Designing an antibody Fv against a DUF1330 protein

The target is a DUF1330 domain-containing protein from Pseudomonadota, and the sequence used here may be just one domain of it. The binder is an antibody Fv made of a VH and a VL chain.

Target sequence: MALGDQEPVYMINLVRYRAEADYGGKAELAACTGREAYFQRYAPAFNQVAAGEDYSVFWVGNVRGVLVGTPDEAWDDIVIVRYSNFATLRRILENPAYEKNAALHRRAALADWKFIVTTQPDLPK

Starting design: VH: QVQLVESGGGSVQPGRSLRLSCEASGFDFFFANMHWVRQPPGKGLEWVSSIEAVDSTTAYADSVKGRFTISRDNARNSLYLQMNSLRLEDTAFYYCAKEFRRDVFTGLYEDYWGQGTLVTVSS VL: QSVLTQPPSASGTPGQRVTISCSGSSSNIGRYGVYWYQQLPGTAPKLLIYRNSERLSGVPDRFSGSRSGTSASLAISGLRSEDEADYYCAAFESRVRGKLVFGTGTKVTVL

The site on the target spans a helical stretch from Phe86 to Arg107, strand residues from Asp112 to Val117, and loops at the N-terminus and around Asp72. Numbering runs sequentially along each chain, with no antibody scheme, and binder residues carry the prefix VH or VL.

All structures and changes in binding described here come from computation, with none measured in an experiment. Each trial makes substitutions in the best design so far, called the parent, and is compared with it.

What does VH Val54Ile + Thr57Ile do to the starting design? The pair is predicted to boost binding, and the variant becomes the parent. In CDR-H2, VH Val54 rests against the target's Trp113, and the isoleucine, larger by one carbon, reaches Phe115 as well. VH position 57 has no lasting target contact as either residue. Fuller packing against the aromatic strand residues is a plausible cause, but the two substitutions are not tested separately.

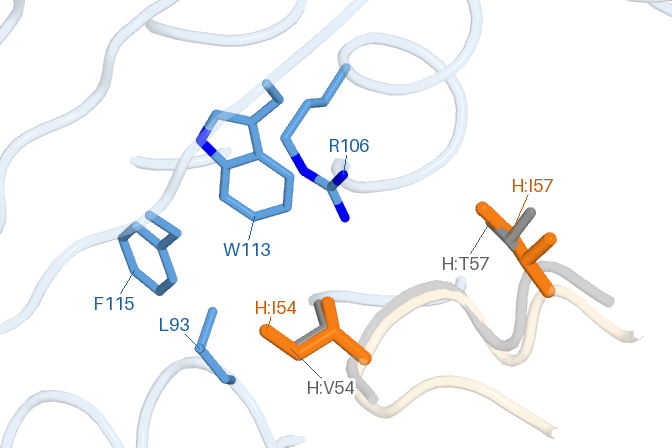
VH Val54Ile + Thr57Ile near the target's Leu93, Arg106, Trp113 and Phe115, with old side chains in gray, new ones in orange and target residues in blue. Throughout, dashed lines are the polar contacts of just the one model drawn; only those that persist from model to model count as bonds in the text.

How does VH Leu108Arg + VL Arg95Ser fare? Computed binding stays about level, so the parent is kept. The positions lie in CDR-H3 and CDR-L3, respectively, and neither engages the target steadily before or after. Belonging to a CDR does not by itself put a residue in the interface.

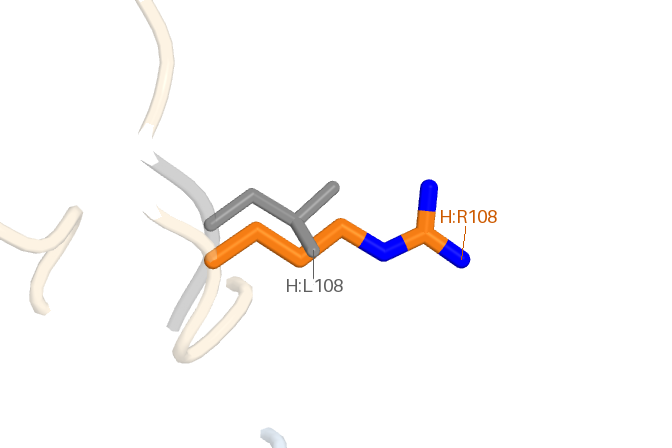
VH Leu108Arg, with no target residue near enough to draw.

Does VL Leu56Ala alter the interaction? Predicted affinity is essentially unchanged, and the substitution is set aside. Neither the leucine nor the alanine at this CDR-L2 position holds a contact with the target, so trimming the side chain appears to cost nothing.

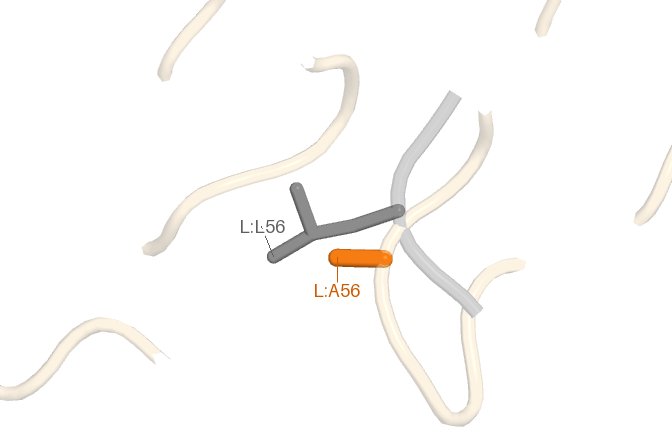
VL Leu56Ala, with no target residue in drawing range.

What follows from VH Val104Phe? The modelled interaction gets weaker, and the parent stays. This CDR-H3 valine lies against the target's Phe86 and Val117, and phenylalanine touches the same residues. Elsewhere, VH Phe30 loses its packing with the target's Arg90, and VH Ile54 loses Phe115. The bulky ring may fit only by nudging the other loops out of place.

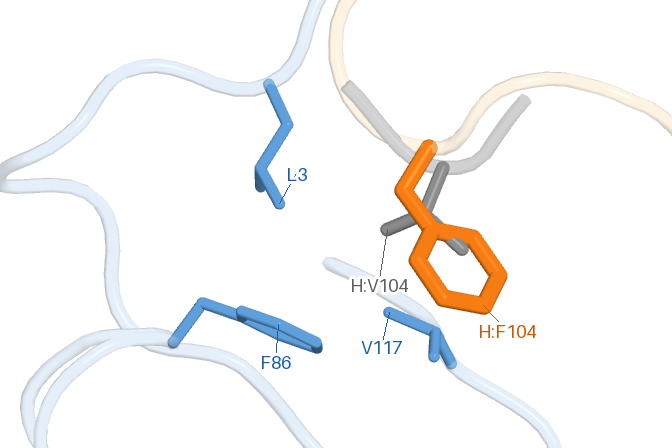
VH Val104Phe beside the target's Leu3, Phe86 and Val117.

And VH Val104Met? It is expected to reduce affinity and is not kept. Methionine retains the valine's contacts with the target's Phe86 and Val117, adding packing and a main-chain hydrogen bond with Leu3, while VL Arg31 gains a salt bridge to Glu73. However, VH Phe105 loses its own main-chain bond to Leu3, and VH Phe30 again comes away from Arg90. As with phenylalanine, a larger side chain seems to disturb the fit around it.

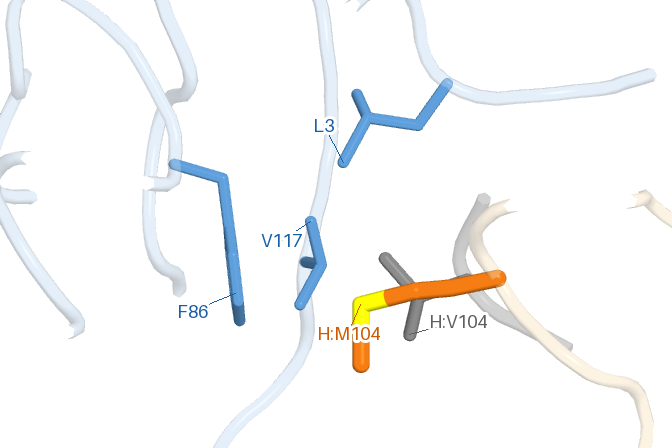
VH Val104Met with the target's Leu3, Phe86 and Val117.

What is the effect of VH Ile54Glu? Predicted affinity falls sharply, and the variant is discarded. The isoleucine packs against the target's Trp113 and Phe115, whereas the glutamate variant cannot be placed reliably on the target, so its contacts are unknown. A likely reason is the cost of stripping water from a carboxylate to set it against nonpolar rings.

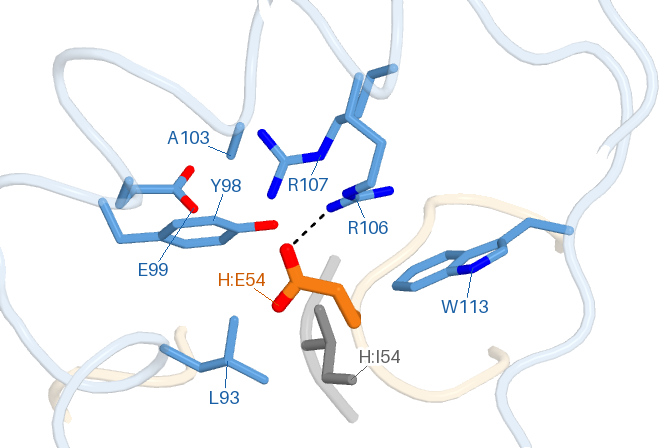
VH Ile54Glu amid the target's Leu93, Tyr98, Glu99, Ala103, Arg106, Arg107 and Trp113.

How does VL Arg31Ser compare with the parent? The modelled interaction is about as strong, and the arginine stays. In the parent, this CDR-L1 residue forms a salt bridge with the target's Asp72, while serine makes no stable contact. The bridge apparently adds little, as is common when water competes for both charges.

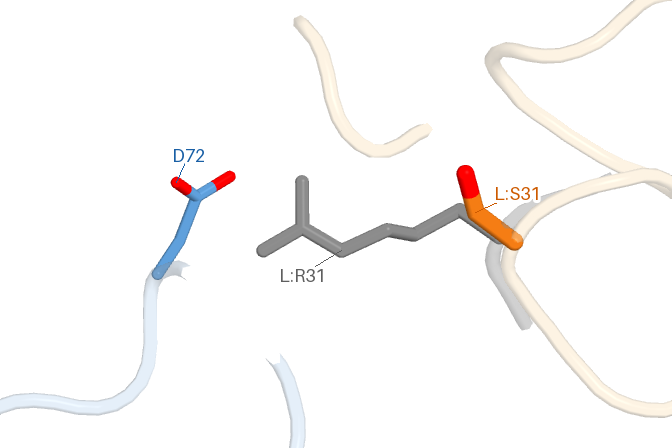
VL Arg31Ser and the target's Asp72.

What happens with VH Val104Thr? Computed binding holds roughly steady, leaving the parent in place. Threonine has nearly the size and branched shape of valine, and it preserves the packing with the target's Phe86 and Val117. Taken with the phenylalanine and methionine results, this suggests that compact shape matters more here than a purely nonpolar surface.

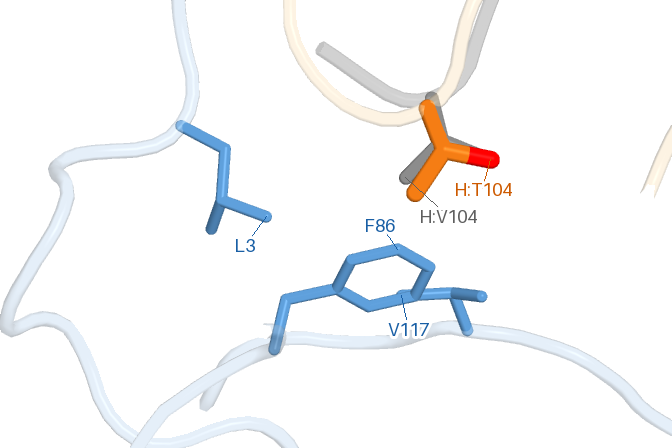
VH Val104Thr next to the target's Leu3, Phe86 and Val117.

Where does VH Phe31Leu + Val104Ser lead? The combination is predicted to diminish binding greatly and is dropped. In the parent, VH Phe31 of CDR-H1 lies against the target's helix at Phe86, Leu89, Arg90 and Leu93, and VH Val104 meets Phe86 and Val117. The variant has no dependable binding orientation. Shrinking both side chains may leave too little packing around Phe86, though the loss cannot be assigned to either substitution.

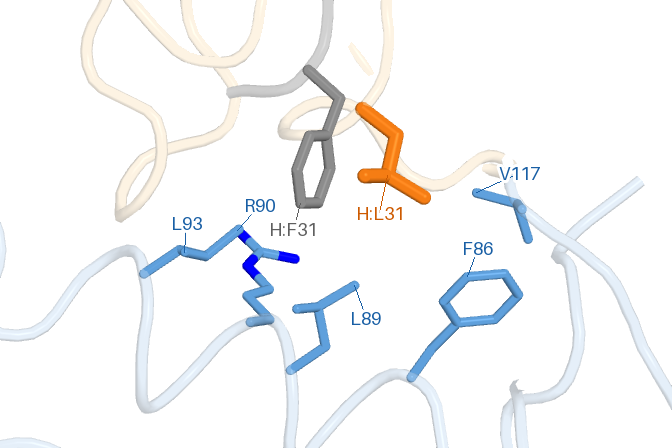
VH Phe31Leu with the target's Phe86, Leu89, Arg90, Leu93 and Val117.

What comes of VH Asp55Leu? Computed binding goes up, and this variant is the new parent. The CDR-H2 aspartate forms salt bridges with the target's Arg106 and Arg107 and packs against the latter. Leucine gives up the charge pairing but nestles among Ala103, Arg106, Arg107 and Trp113, with a hydrogen bond from its backbone to Arg107. Next door, VH Ile54 now reaches the target's Leu93. Arginine has a hydrocarbon stem as well as a charged tip, and covering these stems and the tryptophan seems to be worth more than the salt bridges.

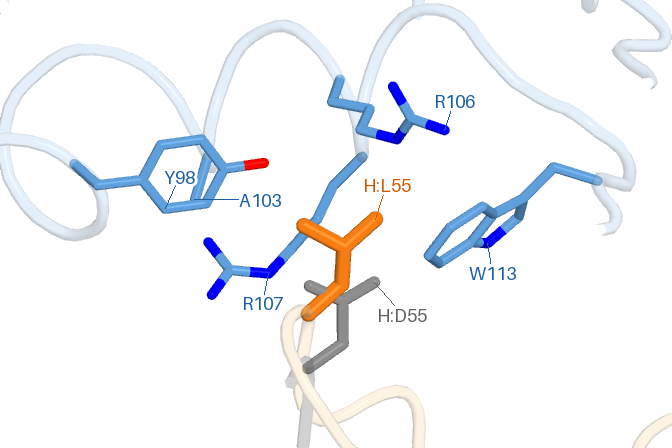
VH Asp55Leu among the target's Tyr98, Ala103, Arg106, Arg107 and Trp113.

How does the design respond to VH Phe30Glu? The modelled interaction gets much weaker, so the parent is retained. This CDR-H1 phenylalanine covers the target's Arg90, Leu93 and Glu94, and with glutamate the arrangement of the complex becomes uncertain. Although Arg90 offers an opposite charge, glutamate probably sacrifices nonpolar packing and may be repelled by Glu94.

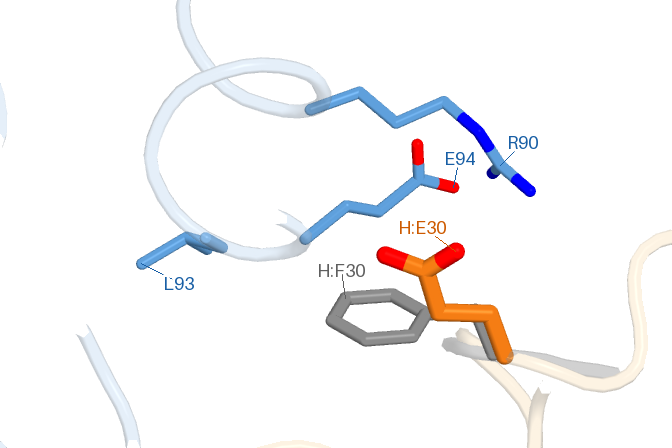
VH Phe30Glu, with the variant laid onto the parent's pose, beside the target's Arg90, Leu93 and Glu94.

What about VH Phe30Leu? Predicted affinity is about the same, and the phenylalanine is kept. Leucine lies against the same target residues, Arg90, Leu93 and Glu94. Together with the glutamate result, this implies that the position needs a sizeable hydrophobic side chain, which need not be aromatic.

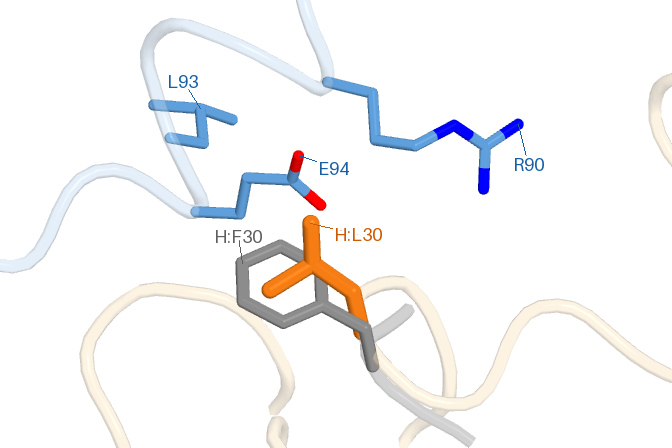
VH Phe30Leu against the target's Arg90, Leu93 and Glu94.

Does VH Arg102Gln make a difference? No appreciable change in affinity is expected, and the parent stands. The CDR-H3 arginine only grazes the target's Met1, and glutamine has no persistent contact, so there seems to be little at stake.

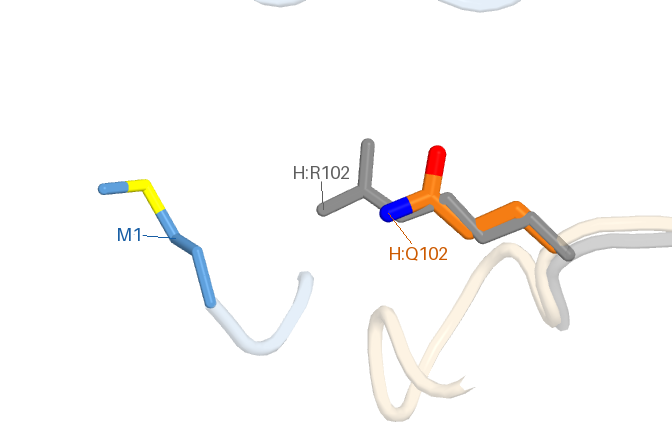
VH Arg102Gln near the target's Met1.

What does VH Phe105Tyr bring? It is expected to enhance affinity and is carried forward. Both CDR-H3 residues make a main-chain hydrogen bond with the target's Leu3 and pack against Phe86. Tyrosine no longer packs on Leu3, while over in CDR-H1, VH Asp28 adds packing to its salt bridge with Arg90. The new hydroxyl has no identified partner, and these small shifts do not clearly explain the gain.

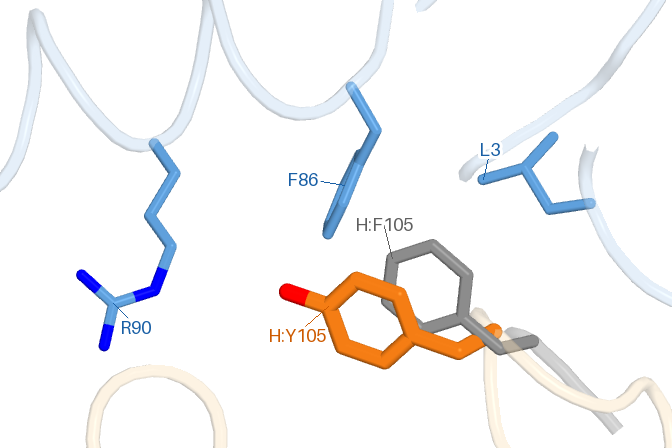
VH Phe105Tyr with the target's Leu3, Phe86 and Arg90.

How does VH Ile54Met + Thr106Ile turn out? Computed binding goes down steeply, and the parent is unchanged. VH Ile54 sits against the target's Leu93, Trp113 and Phe115, while VH Thr106 in CDR-H3 just brushes Met1 and Ala2. The variant yields no trustworthy model of the complex. The longer, more flexible methionine may fit poorly, or the new isoleucine may disturb CDR-H3, but this trial cannot separate the two.

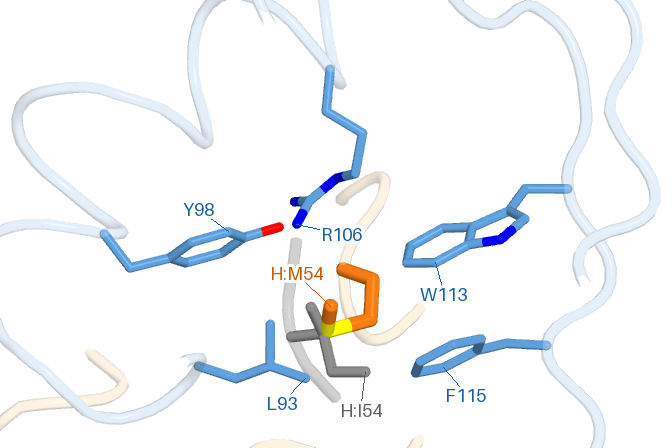
VH Ile54Met with the target's Leu93, Tyr98, Arg106, Trp113 and Phe115.

The best design overall carries VH Val54Ile + Asp55Leu + Thr57Ile + Phe105Tyr, with VL unchanged. It is predicted to bind far more strongly than the starting design, and its interface is modelled with confidence.

Final design: VH: QVQLVESGGGSVQPGRSLRLSCEASGFDFFFANMHWVRQPPGKGLEWVSSIEAILSITAYADSVKGRFTISRDNARNSLYLQMNSLRLEDTAFYYCAKEFRRDVYTGLYEDYWGQGTLVTVSS VL: QSVLTQPPSASGTPGQRVTISCSGSSSNIGRYGVYWYQQLPGTAPKLLIYRNSERLSGVPDRFSGSRSGTSASLAISGLRSEDEADYYCAAFESRVRGKLVFGTGTKVTVL

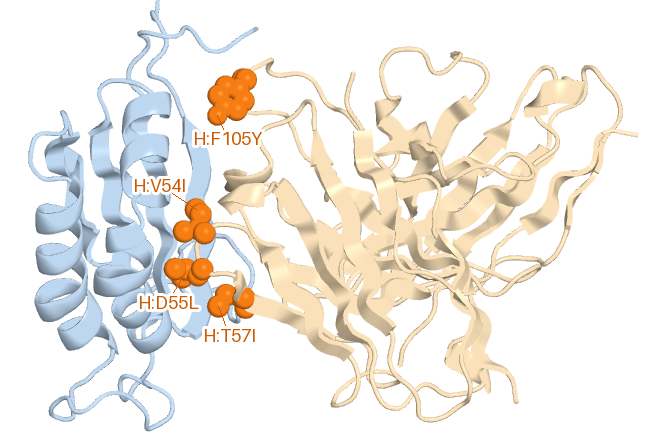
The whole final complex, with the target in pale blue, the binder in pale orange and side chains that differ from the start as orange spheres.

Against this target, the predictions favor close, largely nonpolar packing by the VH loops. On the helix bearing Phe86, Arg90 and Leu93, they support phenylalanine or leucine at VH position 30, alongside the retained VH Phe31. Toward Trp113 and Phe115 they favor VH Ile54, introduced together with VH Ile57, and beside the Arg106 and Arg107 stems they prefer leucine to aspartate at VH position 55. Against Phe86 and Val117, VH position 104 does best with a compact, branched valine or threonine, followed by tyrosine at VH position 105, whose backbone bonds to Leu3.

Salt bridges link VH Asp28 to the target's Arg90, VL Arg97 to Asp112, and VL Arg31 to Asp72 and Glu73. The first two go untested, and VL Arg31 appears dispensable in the parent where it is replaced. The predictions argue against glutamate at VH position 30 or 54, bulk at VH position 104, and the pairs VH Phe31Leu + Val104Ser and VH Ile54Met + Thr106Ile.